Scientist: The target is a bacterial RelE/StbE family mRNA interferase toxin, from a type II toxin-antitoxin system, and the binder is a 124-residue nanobody.

Target: MYKIEYHKQVFKDLDKIPNDIVEKIAKVIKELLDNPFPWRHKKLSGKLNTYRVRVGEYRIIYIISQQENKIRIMRVRHRKDIYRHMDF

Starting nanobody: QVQLVESGGSLVQPGGSLRLSCAASGRTFILKDMGWFRQAPGKEREFVAAINWNLGLINYADSAKGRFTLSRDNTKNTVYLQMNSLKPDDTAVYYCAASRSYRDEFVESDFDYWGQGTQVTVSS

Modelled complex:
């Protein structure tokens, strides 16, 4: 019953990513509706209800809000950049 | 180089339906957003609907919500605008537009490629 929302920064993140990889990222994002804790996920330390999931060299960073029935996609970052500028 | 070709514009009665098509050709692999704007006589071009090609997210202008449906056919690089419950206020030239960047706001200046337009007229 979750809805997916995208933080505006995600669109800027995705502009830098080749389209074939964006397609894989989109599939993983849709799968979060069925299972927000897939085998590839990890909880991020120091942030409430914040997780990341792997897609190749990229990481999808998302927040789960059960109260709002929402999964917020916050960033899509290369694994080398995952912890830079996480102001959310 | 990307070319956009609209089709399906016609004269219809109020309450009628019409389906517009926009086919993209050329270097279509660079496109990220694709959709529709319209321009009525004497008015500025305004956003109608667009789809994020790879994410499948569809955004509608308030005037289109509930009446218009945007869809795509990946095998043909084509988007469709199904327009139902048409009103005289929907009379305009409808333009297909595409962008090389994903958009979270849909303004004319943010779209890189444009078709020549197809006329939709809603009149008794």

How does it sit on the toxin?

Colleague: It has no reliably predicted placement. Every structure and outcome here is computed, not measured. Residues are numbered sequentially along each chain, without an antibody numbering scheme, and substitutions are always in the nanobody. Each design is built on and compared with the incumbent, the best so far.

Scientist: What happens with F29L in CDR1, L57F in CDR2 and Y102R in CDR3?

Colleague: That design ranks lower. It moves aromatic bulk between loops and adds a positive charge, but neither version docks convincingly, so contacts offer no explanation.

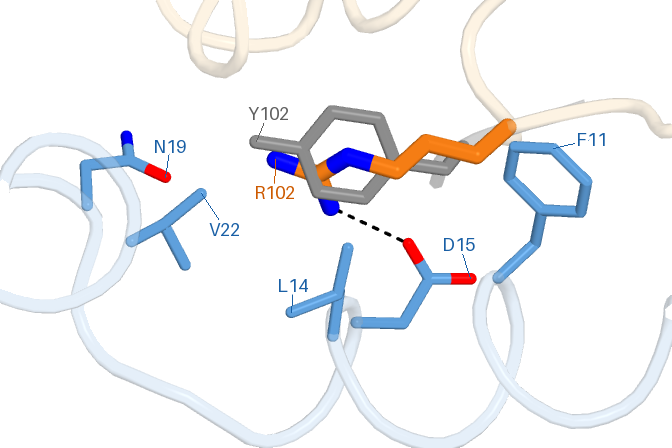
Y102R near target Phe11, Leu14 and Asp15, with the old side chain gray, the new one orange and target residues blue. Here and below, any dashes link polar atoms that lie close in one sampled model; only those that persist from model to model count as bonds in the text.

Scientist: And I30S in CDR1, with S101R and Y102H in CDR3?

Colleague: These are computed to be unfavorable together. The placement stays uncertain and no single substitution can be blamed. The starting design remains the incumbent.

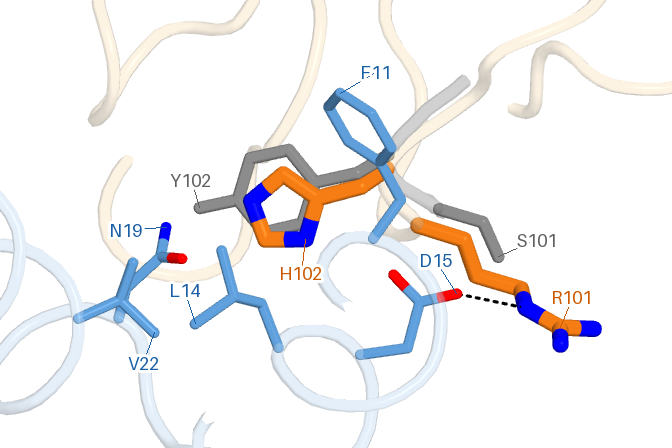
Y102H and S101R, with target Phe11, Leu14, Asp15, Asn19 and Val22.

Scientist: What about N54Y alone, in CDR2?

Colleague: Predicted affinity rises sharply, and a well-defined pose appears. Tyr54 hydrogen-bonds to target Asn19 and rests against Asn19, Val22 and Glu23, all helical residues. Its ring probably covers nonpolar surface that the small, polar asparagine cannot. This becomes the incumbent.

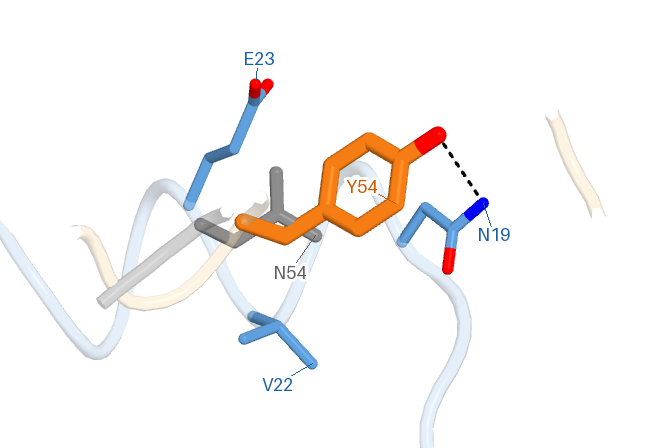
N54Y beside target Asn19, Val22 and Glu23.

Scientist: How does R103S in CDR3 fare?

Colleague: It ranks far lower. Arginine and serine both only graze target Phe11, so the contacts don't account for the loss. The arginine might support the loop's shape or supply useful charge.

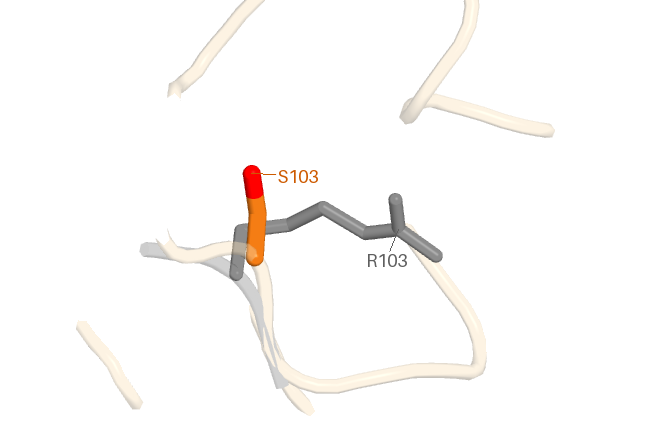
R103S, with no target residue close enough to be drawn.

Scientist: And its neighbor, with Y102T?

Colleague: The modelled interaction gets much weaker. The binder's Tyr102 lies against target Phe11, Leu14 and Asp15, and its backbone hydrogen-bonds to Asp15. With threonine the pose becomes unreliable. That short, branched side chain keeps the backbone groups but probably cannot cover the same patch.

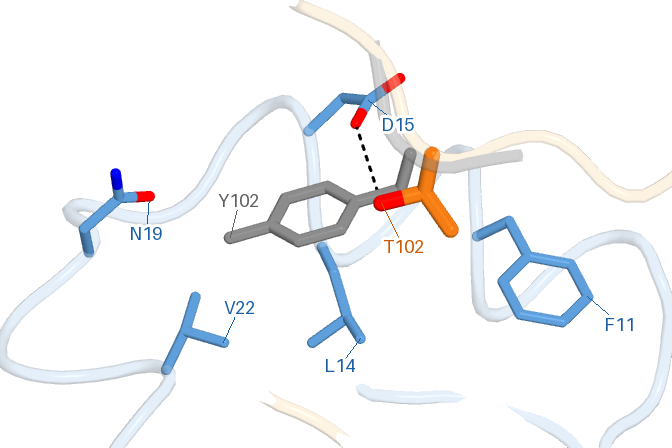
Y102T with target Phe11, Leu14, Asp15, Asn19 and Val22.

Scientist: Suppose Y54F and L57P in CDR2 come with S101R in CDR3?

Colleague: The combination is predicted to be very damaging, and the docking turns uncertain. Phenylalanine lacks the hydroxyl of Tyr54. Proline constrains the backbone where Leu57 meets target Phe11 and the strand residue Tyr6, and arginine adds bulk where Ser101 just brushes target Asp15. Any of them could be responsible.

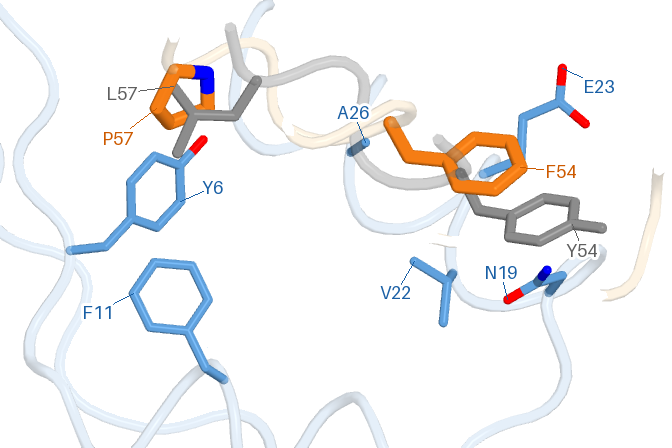
Y54F and L57P, with target Tyr6, Phe11, Asn19, Val22 and Glu23.

Scientist: What do Y102H and D104Y do in CDR3?

Colleague: Predicted affinity rises, and both carry forward. His102 keeps the tyrosine's contacts with target Phe11, Leu14 and Asp15, including the backbone bond, and adds another hydrogen bond to Asp15. Tyr104 meets target Lys8 and Phe11 as the aspartate does, but a ring may better suit phenylalanine and the lysine's hydrocarbon stem. The credit can't be divided between them.

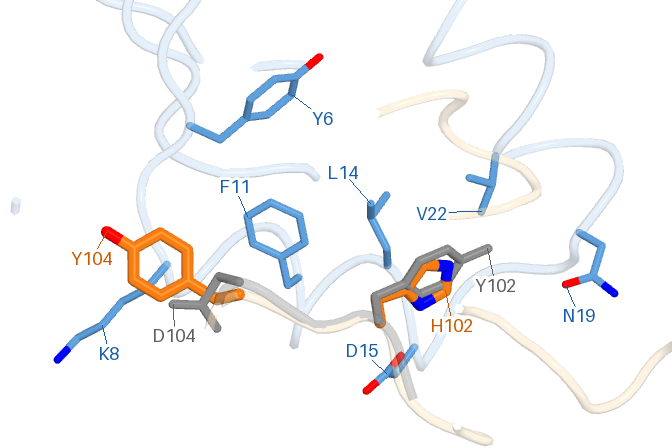
Y102H and D104Y, with target Lys8, Phe11, Leu14 and Asp15.

Scientist: Now Y54S, H102R and Y104Q together?

Colleague: This design ranks far below the incumbent, with no dependable pose. Three rings that touch the target give way to small or flexible polar groups. Arginine could in principle pair with target Asp15, but the combined loss of packing plausibly matters more.

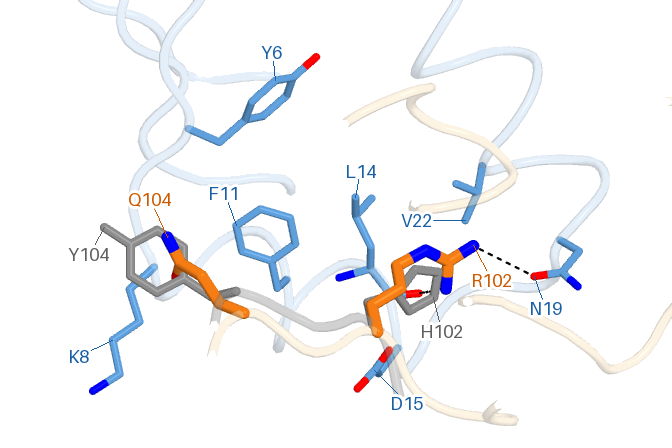
H102R and Y104Q, with target Lys8, Phe11, Leu14 and Asp15.

Scientist: What about K32Y in CDR1?

Colleague: It is computed to be strongly unfavorable. The binder's Lys32 hydrogen-bonds to target Asn19, and with tyrosine the nanobody has no clear placement. A rigid ring may not fit where the slender, flexible lysine reaches its partner.

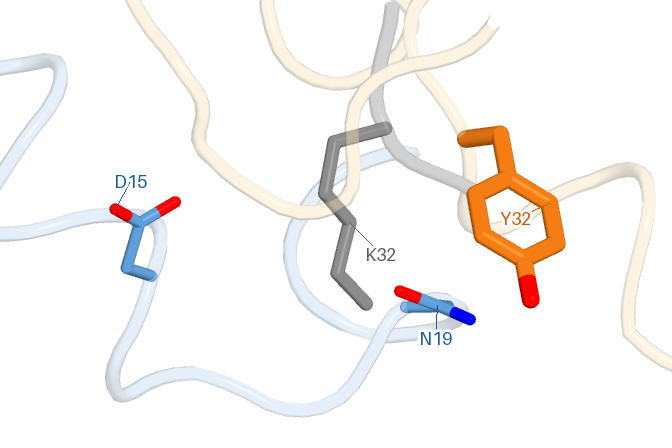
K32Y laid onto the earlier design's pose, near target Asp15 and Asn19.

Scientist: And Y54T, L57Y and S101N?

Colleague: Predicted affinity falls steeply, and the pose is again uncertain. Thr54 offers less surface to target Val22 and Glu23, Tyr57 is bulkier than the leucine beside target Tyr6 and Phe11, and Asn101 alters a marginal contact with target Asp15. Their effects aren't separable.

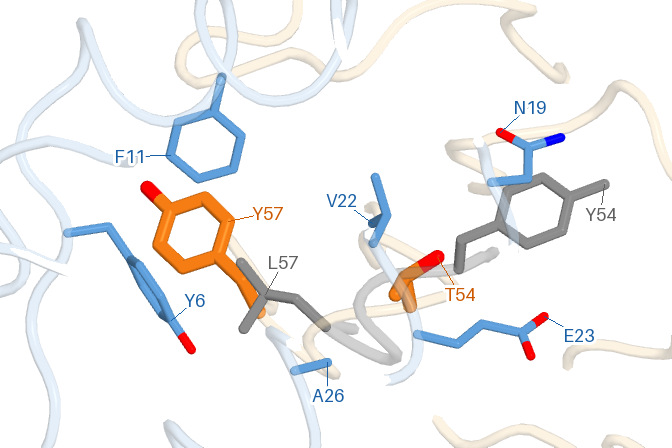
Y54T and L57Y, with target Tyr6, Phe11, Asn19, Val22 and Glu23.

Scientist: How does Y54L do by itself?

Colleague: It is predicted to be tolerated, ranking about level. Leucine still sits against target Asn19, Val22 and Glu23, without the hydrogen bond to Asn19. Binder Lys32 also loses its bond to Asn19, and His102 its extra one to Asp15. This suggests that nonpolar coverage at 54 matters more than the hydroxyl. The incumbent keeps Tyr54.

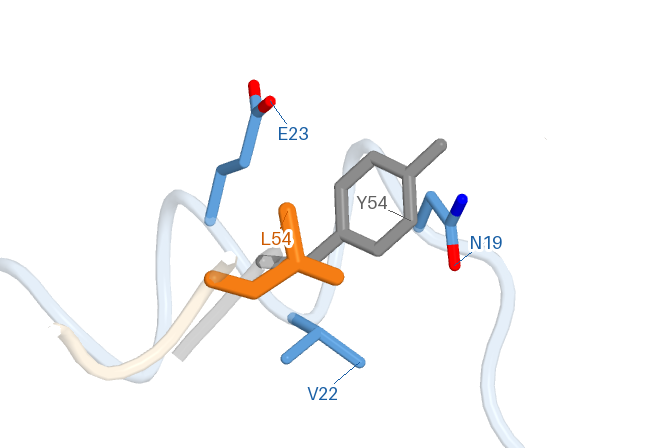
Y54L beside target Asn19, Val22 and Glu23.

Scientist: What comes of L57K in CDR2, with E108P and D110Y in CDR3?

Colleague: The modelled interaction gets stronger, making this the incumbent. Lys57 keeps the leucine's contact with target Tyr6 but leaves Phe11, which the binder's Leu55 now touches. Positions 108 and 110 have no persistent target contact before or after. Removing two negative charges or stiffening the loop with proline might help, but no substitution is isolated.

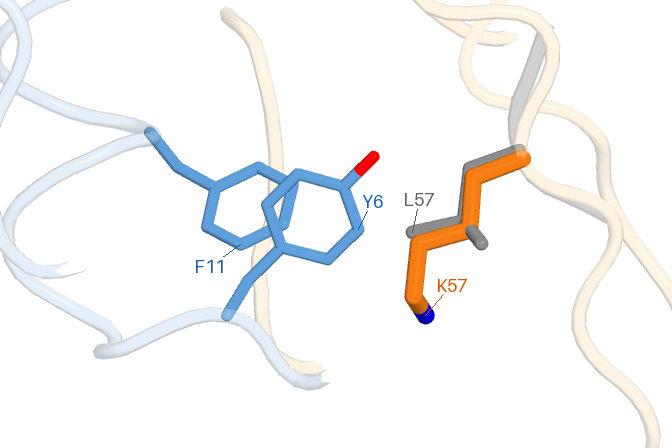
L57K with target Tyr6 and Phe11.

Scientist: And F29Y in CDR1, with L55F and K57N in CDR2?

Colleague: That design ranks much lower. Leu55 nestles among target Tyr6, Phe11, Leu14 and Ala26. Phe55 gives up Phe11 and reaches Val22, Ile25 and Ile29, while Asn57 still meets Tyr6 and binder Tyr104 gains target Lys12. However, Tyr29 only skims target Asn19, losing Phe29's backbone hydrogen bond. The Lys32 bond to Asn19 and the extra His102 bond to Asp15 also go. Since those two vanish with Y54L at little predicted cost, the shifted packing or lost backbone bond seems a likelier cause.

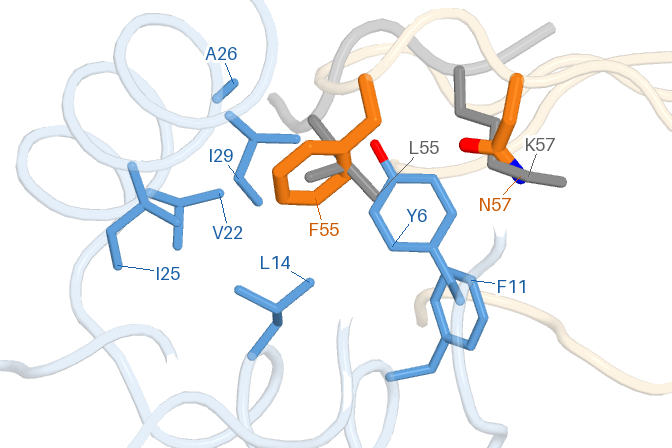
L55F and K57N, with target Tyr6, Phe11, Leu14, Val22, Ile25, Ala26 and Ile29.

Scientist: What about Y54W and L55V, side by side in CDR2?

Colleague: The pair is predicted to be highly damaging, leaving no trustworthy pose. Both stay hydrophobic, so shape may be the issue. Tryptophan could crowd the helix around target Val22, or valine could fall short of the patch that Leu55 covers.

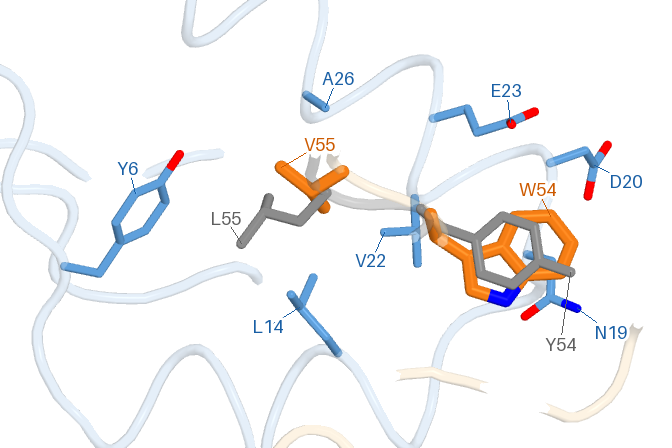
Y54W and L55V laid onto the earlier design's pose, with target Tyr6, Leu14, Asn19, Val22, Glu23 and Ala26.

Scientist: Then Y54K, R103E and Y104F?

Colleague: Predicted affinity drops a long way, and the placement becomes doubtful. Lys54 might pair with target Glu23 but sacrifices the ring against Val22. Glu103 reverses a charge at a position already sensitive to serine, and Phe104 removes a hydroxyl near target Lys8 and Phe11. The cause remains open.

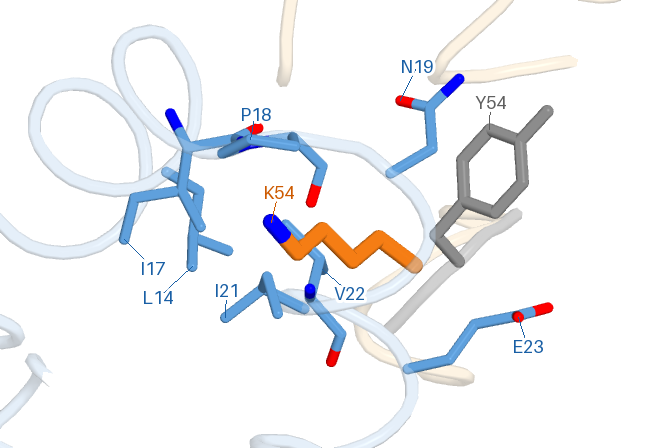
Y54K laid onto the earlier design's pose, near target Asn19, Val22 and Glu23.

Scientist: And L55E, H102F and Y104Q?

Colleague: Together they are computed to be very unfavorable, with no settled docking. Glu55 would put a charge into the target's nonpolar patch, which is usually costly. Phe102 has no polar side-chain group for target Asp15, and Gln104 removes the ring beside target Phe11. All three could contribute.

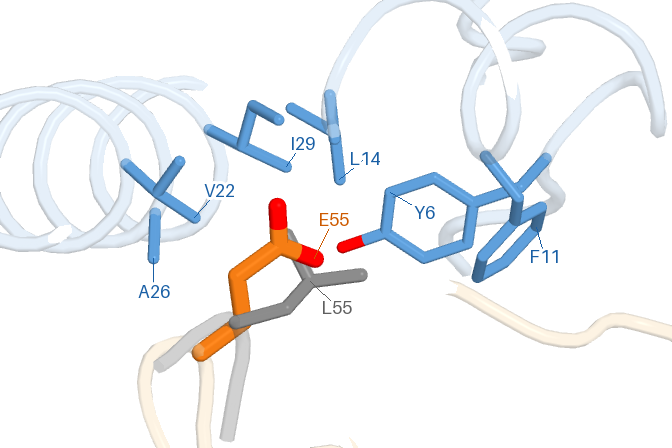
L55E laid onto the earlier design's pose, with target Tyr6, Phe11, Leu14 and Ala26.

Scientist: Which design is best overall?

Colleague: The one carrying N54Y, L57K, Y102H, D104Y, E108P and D110Y. It ranks far above the start, with a confidently predicted interface.

Final nanobody: QVQLVESGGSLVQPGGSLRLSCAASGRTFILKDMGWFRQAPGKEREFVAAINWYLGKINYADSAKGRFTLSRDNTKNTVYLQMNSLKPDDTAVYYCAASRSHRYEFVPSYFDYWGQGTQVTVSS

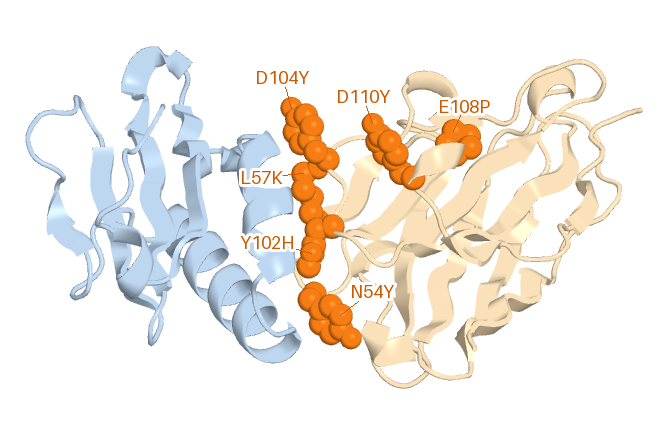
The final complex, with the target pale blue, the binder pale orange and side chains that differ from the start as orange spheres.

Scientist: So what does this target want from a binder?

Colleague: The predictions favor close coverage of its nonpolar helical surface, bordered by hydrogen bonds to Asp15 and Asn19. In CDR2, that means tyrosine or leucine at 54 against target Val22 and Glu23, and Leu55 among target Tyr6, Phe11, Leu14 and Ala26. In CDR3, it means histidine or tyrosine at 102 over target Phe11, Leu14 and Asp15, with Arg103 retained. CDR1 reaches target Asn19 through Lys32 and the backbone of Phe29.

His102 with Tyr104 is favored as a pair, the tyrosine lying against target Lys8 and Phe11. Lys57, beside target Tyr6, is supported only together with Pro108 and Tyr110.

The clearest things to avoid are asparagine at 54, tyrosine at 32, threonine at 102 and serine at 103. Designs that resize or charge Leu55 also rank far lower, though always with other substitutions present.